The target is a WYL domain-containing protein from Candidatus Aeolococcaceae.

Target sequence: MPTHDVTRVIESAVGERQVLRVTYAALDGTTATIEVEPLAIRFNKSKHRVLWVWSRRHGHVEELLWDGIEGAVPTGENFAPRPWIEPES

Starting minibinder: HERERRRRELRRIERILKRIIYEVERLPSNELREFIKREIRRLKKEKGVDELLRKGLNNILRNVEKEKDDEKLRDRVIRRLFMILSRVESLRQ

Modelled complex:
Amino acid sequence: MPTHDVTRVIESAVGERQVLRVTYAALDGTTATIEVEPLAIRFNKSKHRVLWVWSRRHGHVEELLWDGIEGAVPTGENFAPRPWIEPES
Amino acid sequence: HERERRRRELRRIERILKRIIYEVERLPSNELREFIKREIRRLKKEKGVDELLRKGLNNILRNVEKEKDDEKLRDRVIRRLFMILSRVESLRQ
């Protein structure tokens, strides 16, 4: 589970549409820092908490498993609201 | 045939993961590392564990060796197991 500070940063960024630099440990154990527009905090069908983001690198919406998030820092940039439909899994 | 066998394999892996998580949450710290190593090594041998799942399980084994704090290890292993479980549940659907 991400620390209270990381959770607070993400919750604020979703509400205020702040671009985040997220440190994410993928399933295979590799860690990367990615720049994202945080869209929503949800639970997937299996009841796991997820962060839906627009990935600036990939140019589409992605699902980040909450348990893989190791850090989050606002970049100082805000993003415009984006229409999106949560993909069915 | 093949699809049903795959689903049975994934259900077994899911059951094993849930049991490992349950025990890791409750084990005393002096039993934690040996339990994790034993059960993860067994799980790696299950039919249906693909390359990505195997990499995730291997990462857990590396965490056992690297993390000296038992409670930090417990938390990190639980987090990694939930990520693996989420992947398995997605594949079963």

Every structure and change in binding described here is predicted, not measured.

## Mutant 1

The variant with p.Lys55Arg, p.Gly56Trp and p.Phe82Leu shows a loss in predicted affinity. In the parent, here the starting design, Lys55 rests against target Asp28 and Phe82 against target His48. Gly56 grazes the target's Leu27–Asp28 loop, so tryptophan may crowd it, but there is no reliable model to check. The parent stays.

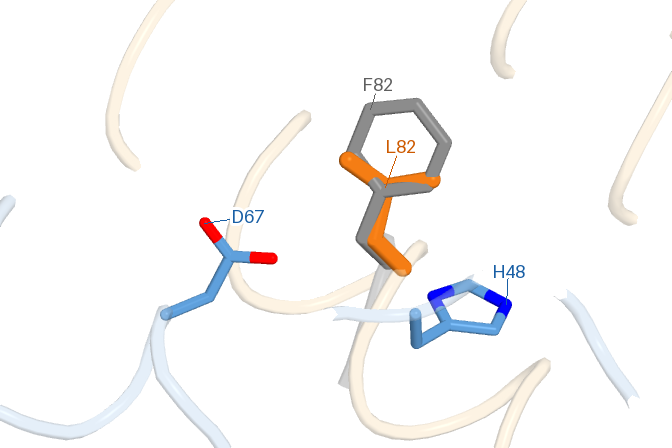
The p.Phe82Leu site, with the old side chain gray, the new one orange, and target His48 and Asp67 blue. Throughout, dashed lines are the polar contacts of just the one model drawn; the discussion ignores those that don't recur across predictions.

## Mutant 2

Prediction places p.Leu17Ile, p.Arg80Gln and p.Arg87Tyr far below the parent, so they are dropped. The parent's Arg80 hydrogen-bonds to the target backbone at Ala25, Ala26 and Leu27, Arg87 leans on that leucine, and Leu17 makes no steady contact. The mutant's placement is uncertain, but glutamine may be too short to replace those bonds.

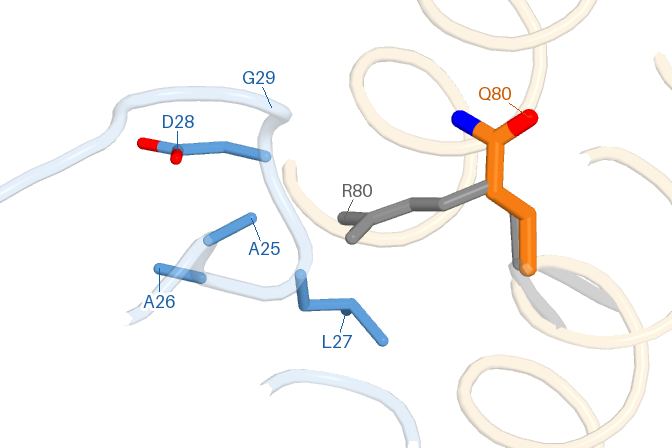
Binder p.Arg80Gln, overlaid on the parent's pose, beside target Ala25 through Gly29.

## Mutant 3

Together, p.Asn59Gln, p.Ile84Pro and p.Arg87Tyr are expected to make binding far worse. The parent, which stays, sets Asn59 against target Gly29, and Ile84 and Arg87 against target Leu27. No dependable complex emerges. Proline lacks the backbone NH a helix needs, so distortion of binder helix 4 is a plausible cause.

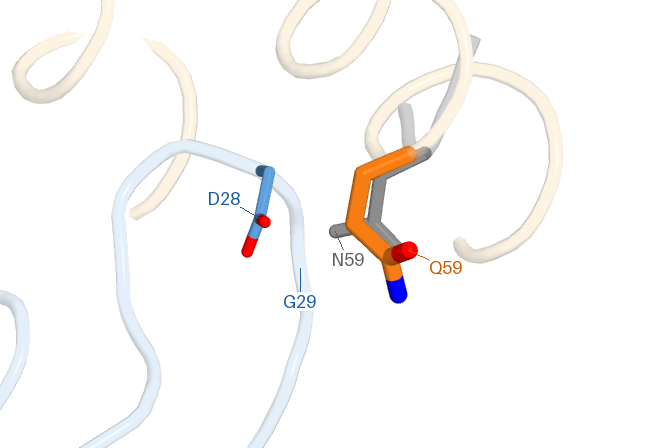
Binder p.Asn59Gln, overlaid on the parent's pose, near target Asp28 and Gly29.

## Mutant 4

With p.Asn63Ile, p.Arg76Lys and p.Phe82Tyr, the modelled complex seems about as tightly bound. Tyr82 preserves the ring contact with target His48, and position 63 still has no steady partner. Lys76 loses arginine's salt bridge to target Glu70, and binder Arg80 its bond to target Leu27, suggesting neither interaction is essential. The parent is kept.

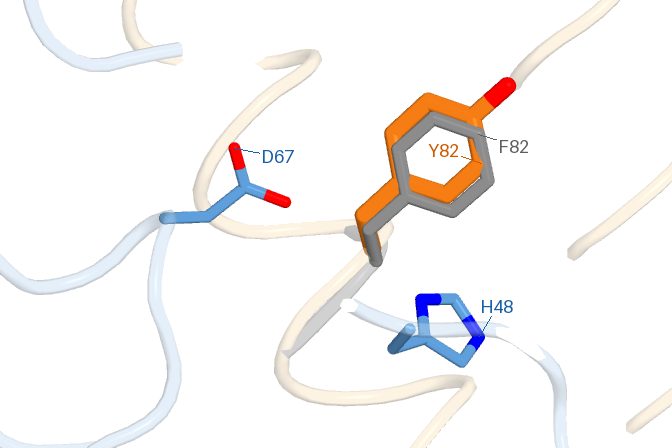
Binder p.Phe82Tyr beside target His48 and Asp67.

## Mutant 5

The predicted outcome of p.Asn59Gln, p.Met83Phe and p.Ile84Met is a large loss of binding, and none is kept. The parent's Met83 nestles among target Leu27, Leu65, Asp67 and Gly68. A rigid ring may not fit where flexible methionine does, though the mutant cannot be placed reliably and the other mutations also alter contact residues.

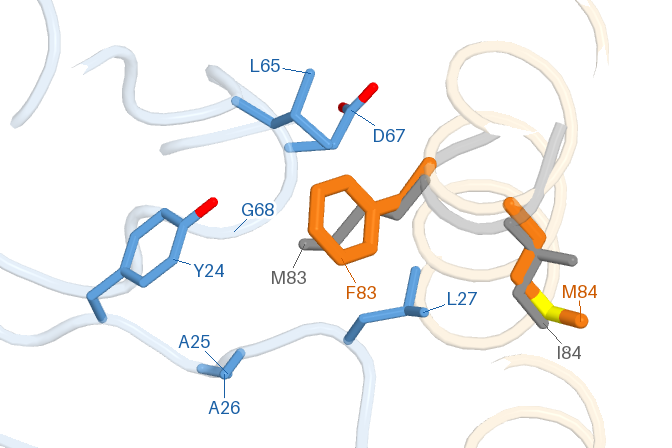
Binder p.Met83Phe and p.Ile84Met, overlaid on the parent's pose, with target Leu27, Leu65, Asp67 and Gly68.

## Mutant 6

The variant with p.Leu52Phe, p.Lys55Glu and p.Ile84Leu shows a steep fall in computed affinity and is discarded. In the parent, Leu52 and Ile84 both touch target Leu27. Glu55 would put an acid beside target Asp28, so repulsion is a reasonable guess, with no trustworthy structure to confirm it.

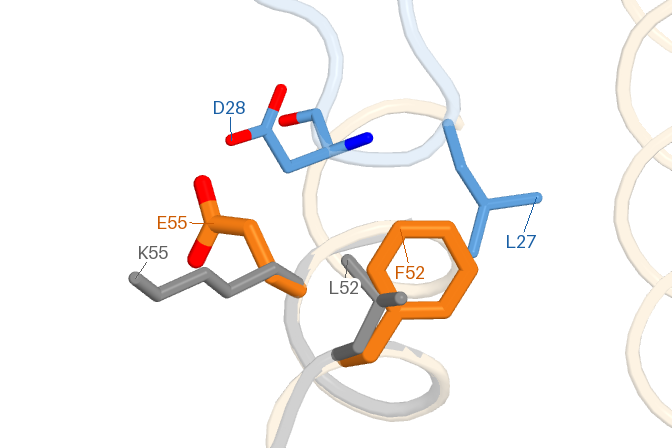
Binder p.Leu52Phe and p.Lys55Glu, overlaid on the parent's pose, by target Leu27 and Asp28.

## Mutant 7

Modelling puts p.Leu52Lys, p.Met83Gln and p.Leu85Phe far below the parent, which remains. No convincing arrangement is found. Two hydrophobic partners of target Leu27 become charged or polar, probably making burial costlier. Binder Leu85 only brushes target His48 in the parent, so its role is unclear.

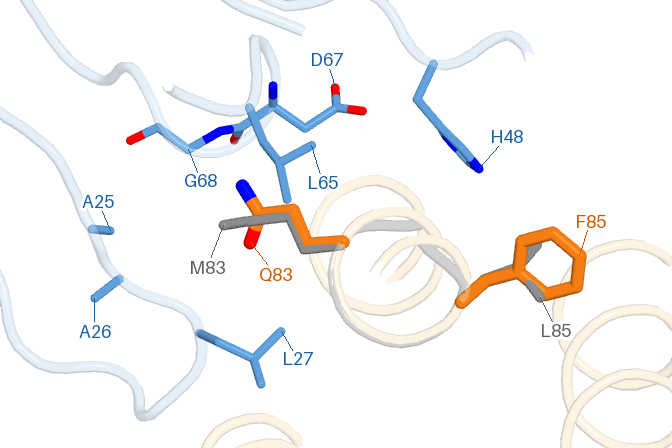
Binder p.Met83Gln and p.Leu85Phe, overlaid on the parent's pose, with target Leu27, His48 and Leu65.

## Mutant 8

Combining p.Phe82Val, p.Leu85Asn and p.Glu89Met is predicted to make the design bind far worse. All three positions face target His48, and the parent's Glu89 hydrogen-bonds to it and to target Ser46. Methionine is a poor substitute for those bonds, while valine and asparagine may weaken the helix. The mutant's geometry is unresolved, and the parent stays.

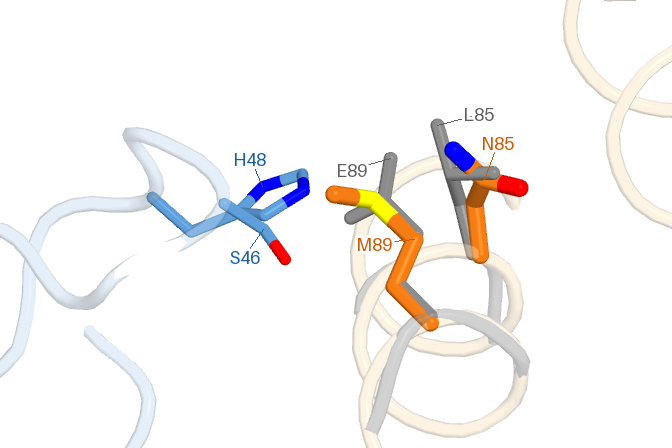
Binder p.Glu89Met and p.Leu85Asn, overlaid on the parent's pose, near target Ser46 and His48.

## Mutant 9

With p.Arg11Lys, p.Phe82Arg and p.Ser90Lys, the predicted complex seems far more tightly bound and becomes the parent. Position 82 shifts from target His48 to Asp67, and Lys90 forms a salt bridge with target Glu63 where serine had no steady partner. Lys11 makes no lasting contact.

Matching positive side chains to these acids likely outweighs two lost hydrogen bonds, from binder Arg80 to target Leu27 and binder Ser86 to target Asn44. The individual contributions cannot be separated.

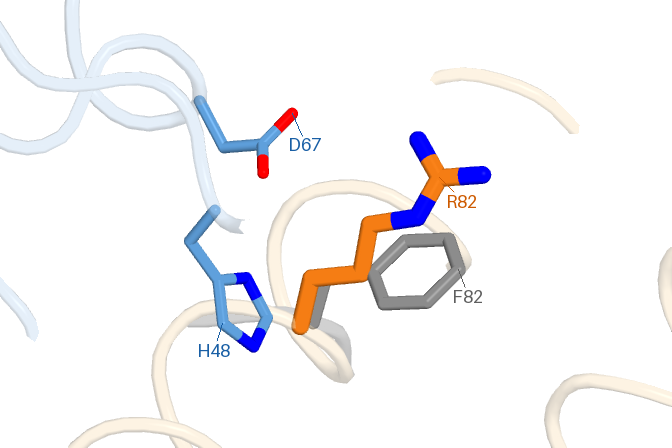
Binder p.Phe82Arg with target His48 and Asp67.

## Mutant 10

The computed outcome of p.Ile13Leu, p.Arg79Ala and p.Glu89Arg is a gain in binding, and all three carry forward. Ala79 still touches target Asp67 but gives up a hydrogen bond to its backbone. Where Glu89 bonded to target Ser46, Arg89 reaches that residue's backbone and target His48. Binder Arg80 regains its bond to target Leu27, while Leu13 has no steady contact. The new bonds may more than repay the lost one.

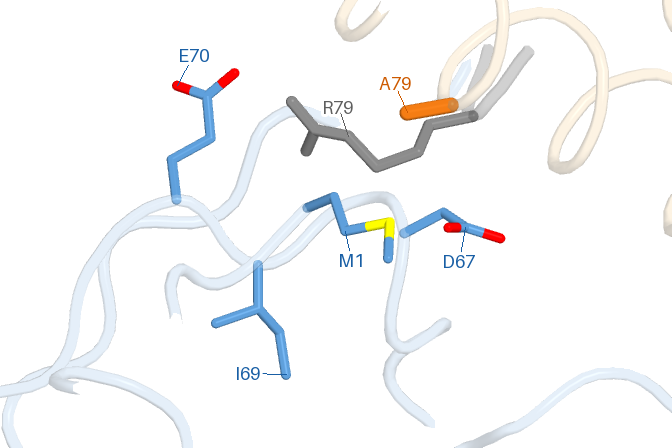
Binder p.Arg79Ala near target Met1, Asp67, Ile69 and Glu70.

## Mutant 11

The variant with p.Leu57Met, p.Ile84Leu and p.Ser86Asp gains predicted affinity and takes over as parent. Asp86 keeps serine's contacts with target His48 and Leu65 and adds a hydrogen bond to Asn44. That may help offset the like charge of nearby target Glu63 and the renewed loss of binder Arg80's bond to target Leu27. Leu84 still lies against that leucine, and Met57 has no steady partner.

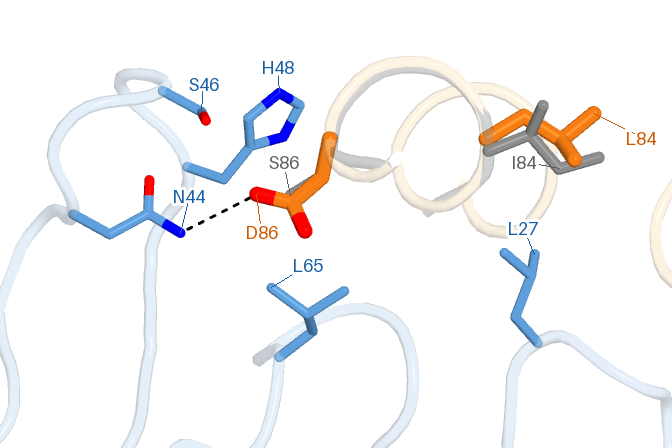
Binder p.Ser86Asp and p.Ile84Leu with target Leu27, Asn44, His48 and Leu65.

## Mutant 12

Prediction ranks p.Ala79Ile, p.Met83Glu and p.Leu84Lys far below the parent, so they are dropped. No credible complex is available, but the last two would bring charges against hydrophobic target Leu27. Glu83 could also repel target Asp67, which the parent's Ala79 and Met83 both touch.

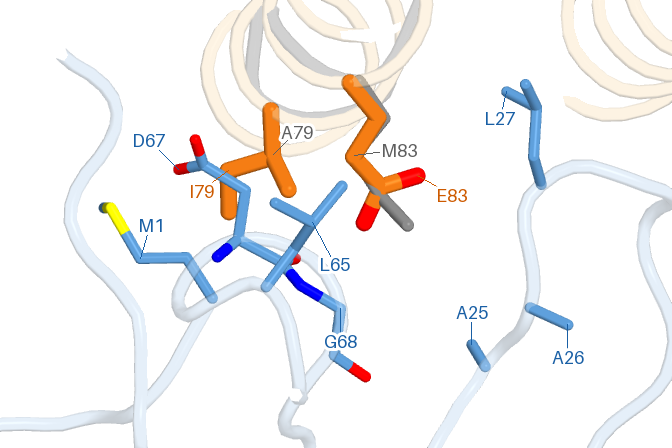
Binder p.Met83Glu and p.Ala79Ile, overlaid on the parent's pose, with target Leu27, Leu65 and Asp67.

## Mutant 13

The reversions p.Ala79Arg, p.Arg82Phe and p.Leu84Ile are expected to make binding far worse and are not kept. Arg79 adds hydrogen bonds to the target backbone at Asp67 and Ile69, plus contacts with Met1 and Pro2. However, Phe82 returns to target His48, giving up the salt bridge that Arg82 now makes with Asp67, and Ile84 only skims target Leu27. The added contacts apparently cannot compensate.

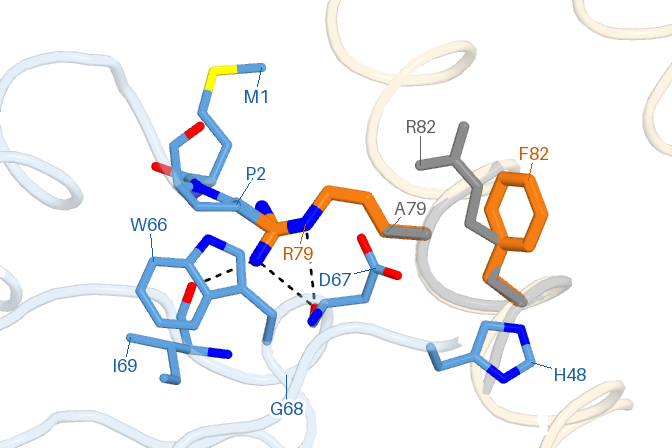
Binder p.Ala79Arg and p.Arg82Phe among target Met1, Pro2, His48, Asp67 and Ile69.

## Mutant 14

With p.Leu52Gln, p.Arg80Gln and p.Asp86Ser, the modelled complex seems much more loosely bound. Both glutamines scarcely reach target Leu27, so Leu52's packing and Arg80's bonds to target Ala25 and Ala26 disappear. Ser86 loses the bond to target Asn44. A new contact between binder Asn59 and target Asp28 seems too little in return, and the parent stays.

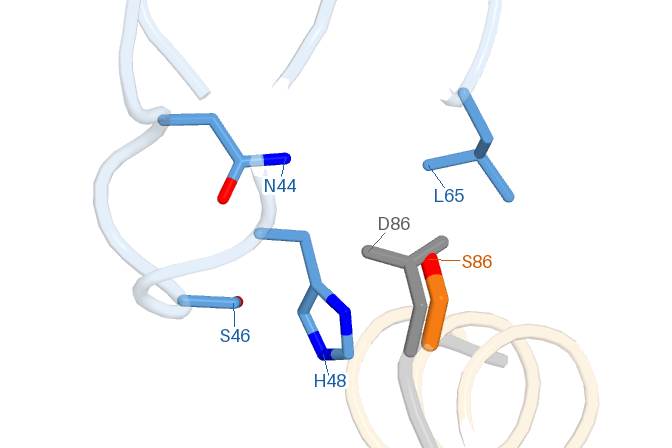
Binder p.Asp86Ser beside target Asn44, Ser46, His48 and Leu65.

## Mutant 15

The predicted result of p.Gly56Tyr, p.Arg62Ala and p.Arg80Leu is a large loss of binding, leaving the parent in place. Its Gly56 and Arg62 only graze the target's Leu27–Gly29 stretch. Tyrosine may crowd that region, and leucine's side chain cannot donate Arg80's hydrogen bonds. Without a dependable structure, either could be responsible.

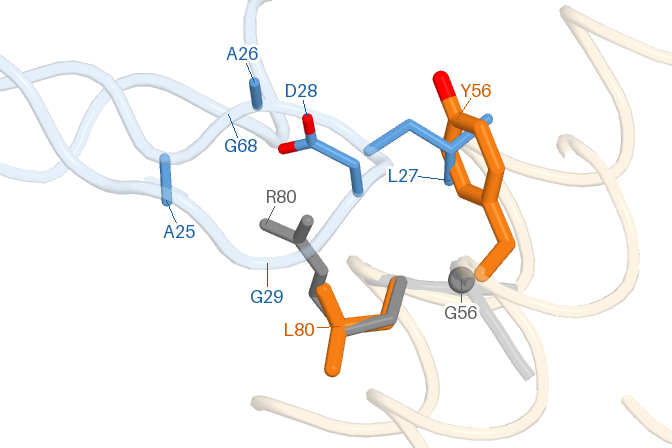
Binder p.Arg80Leu and p.Gly56Tyr, overlaid on the parent's pose, along target Ala25 through Gly29.

## Mutant 16

The variant with p.Arg62Glu, p.Leu84Ile and p.Asp86Asn shows no real change in computed affinity, so the parent is retained. Asn86 keeps the bond to target Asn44, suggesting hydrogen bonding matters more than charge here. Glu62 has no steady contact, and binder Arg80 recovers its bond to target Leu27. Ile84 packs against that leucine this time, which points toward positions 79 and 82 in mutant 13.

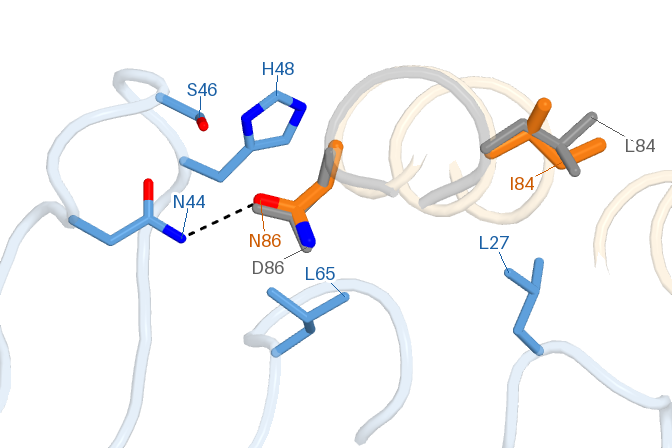
Binder p.Asp86Asn and p.Leu84Ile with target Leu27, Asn44, His48 and Leu65.

## Mutant 17

Modelling places p.Leu52Lys, p.Arg80Gln and p.Arg87Lys far below the parent, and they are discarded. All three parent residues grip the target's Ala25–Asp28 stretch. The mutant has no reliable placement, but weaker packing and lost backbone hydrogen bonds would fit the earlier results.

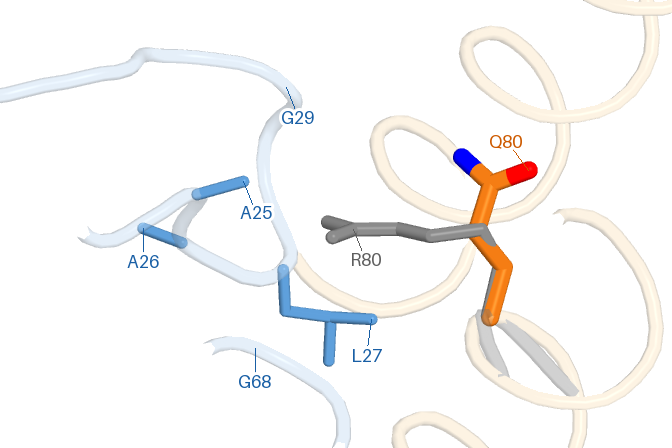
Binder p.Arg80Gln, overlaid on the parent's pose, near target Ala25, Ala26 and Leu27.

## What the target wants

The best design is mutant 11, which also inherits the mutations of mutants 9 and 10. It is predicted to bind far better than the start, with a confidently modelled interface.

Final sequence: HERERRRRELKRLERILKRIIYEVERLPSNELREFIKREIRRLKKEKGVDELLRKGMNNILRNVEKEKDDEKLRDRVIARLRMLLDRVRKLRQ

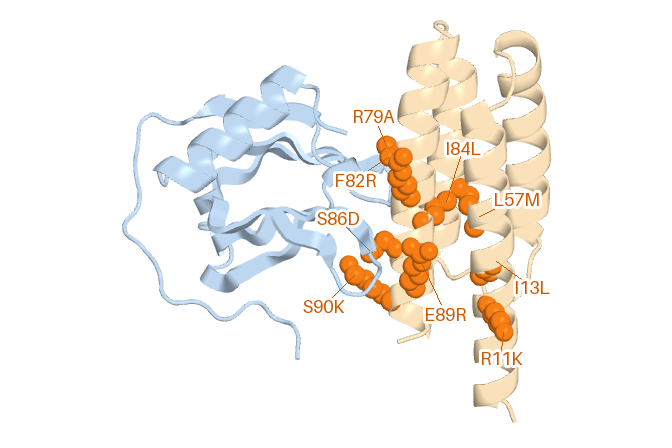
The whole final complex, with the target pale blue, the binder pale orange and side chains that differ from the start as orange spheres.

The predictions favor a hydrophobic center around target Leu27 and Leu65, built from binder Met83, Leu52 and leucine or isoleucine at 84. Beside it, binder Arg80 donates hydrogen bonds to the target backbone at Ala25 and Ala26. Every mutant that alters 52, 80 or 83 fares far worse, although always alongside other mutations.

Around that center, they favor positive side chains at 82 and 90 facing target Asp67 and Glu63, aspartate or asparagine at 86 for target Asn44, and a hydrogen-bonding residue such as arginine at 89 for target Ser46 and His48. Alanine appears sufficient at 79.

With the same caution about combined mutations, the predictions argue against polar or charged replacements in the hydrophobic center, aromatic rings at 56 or 83, an acid at 55, replacing Arg87, and proline within helix 4.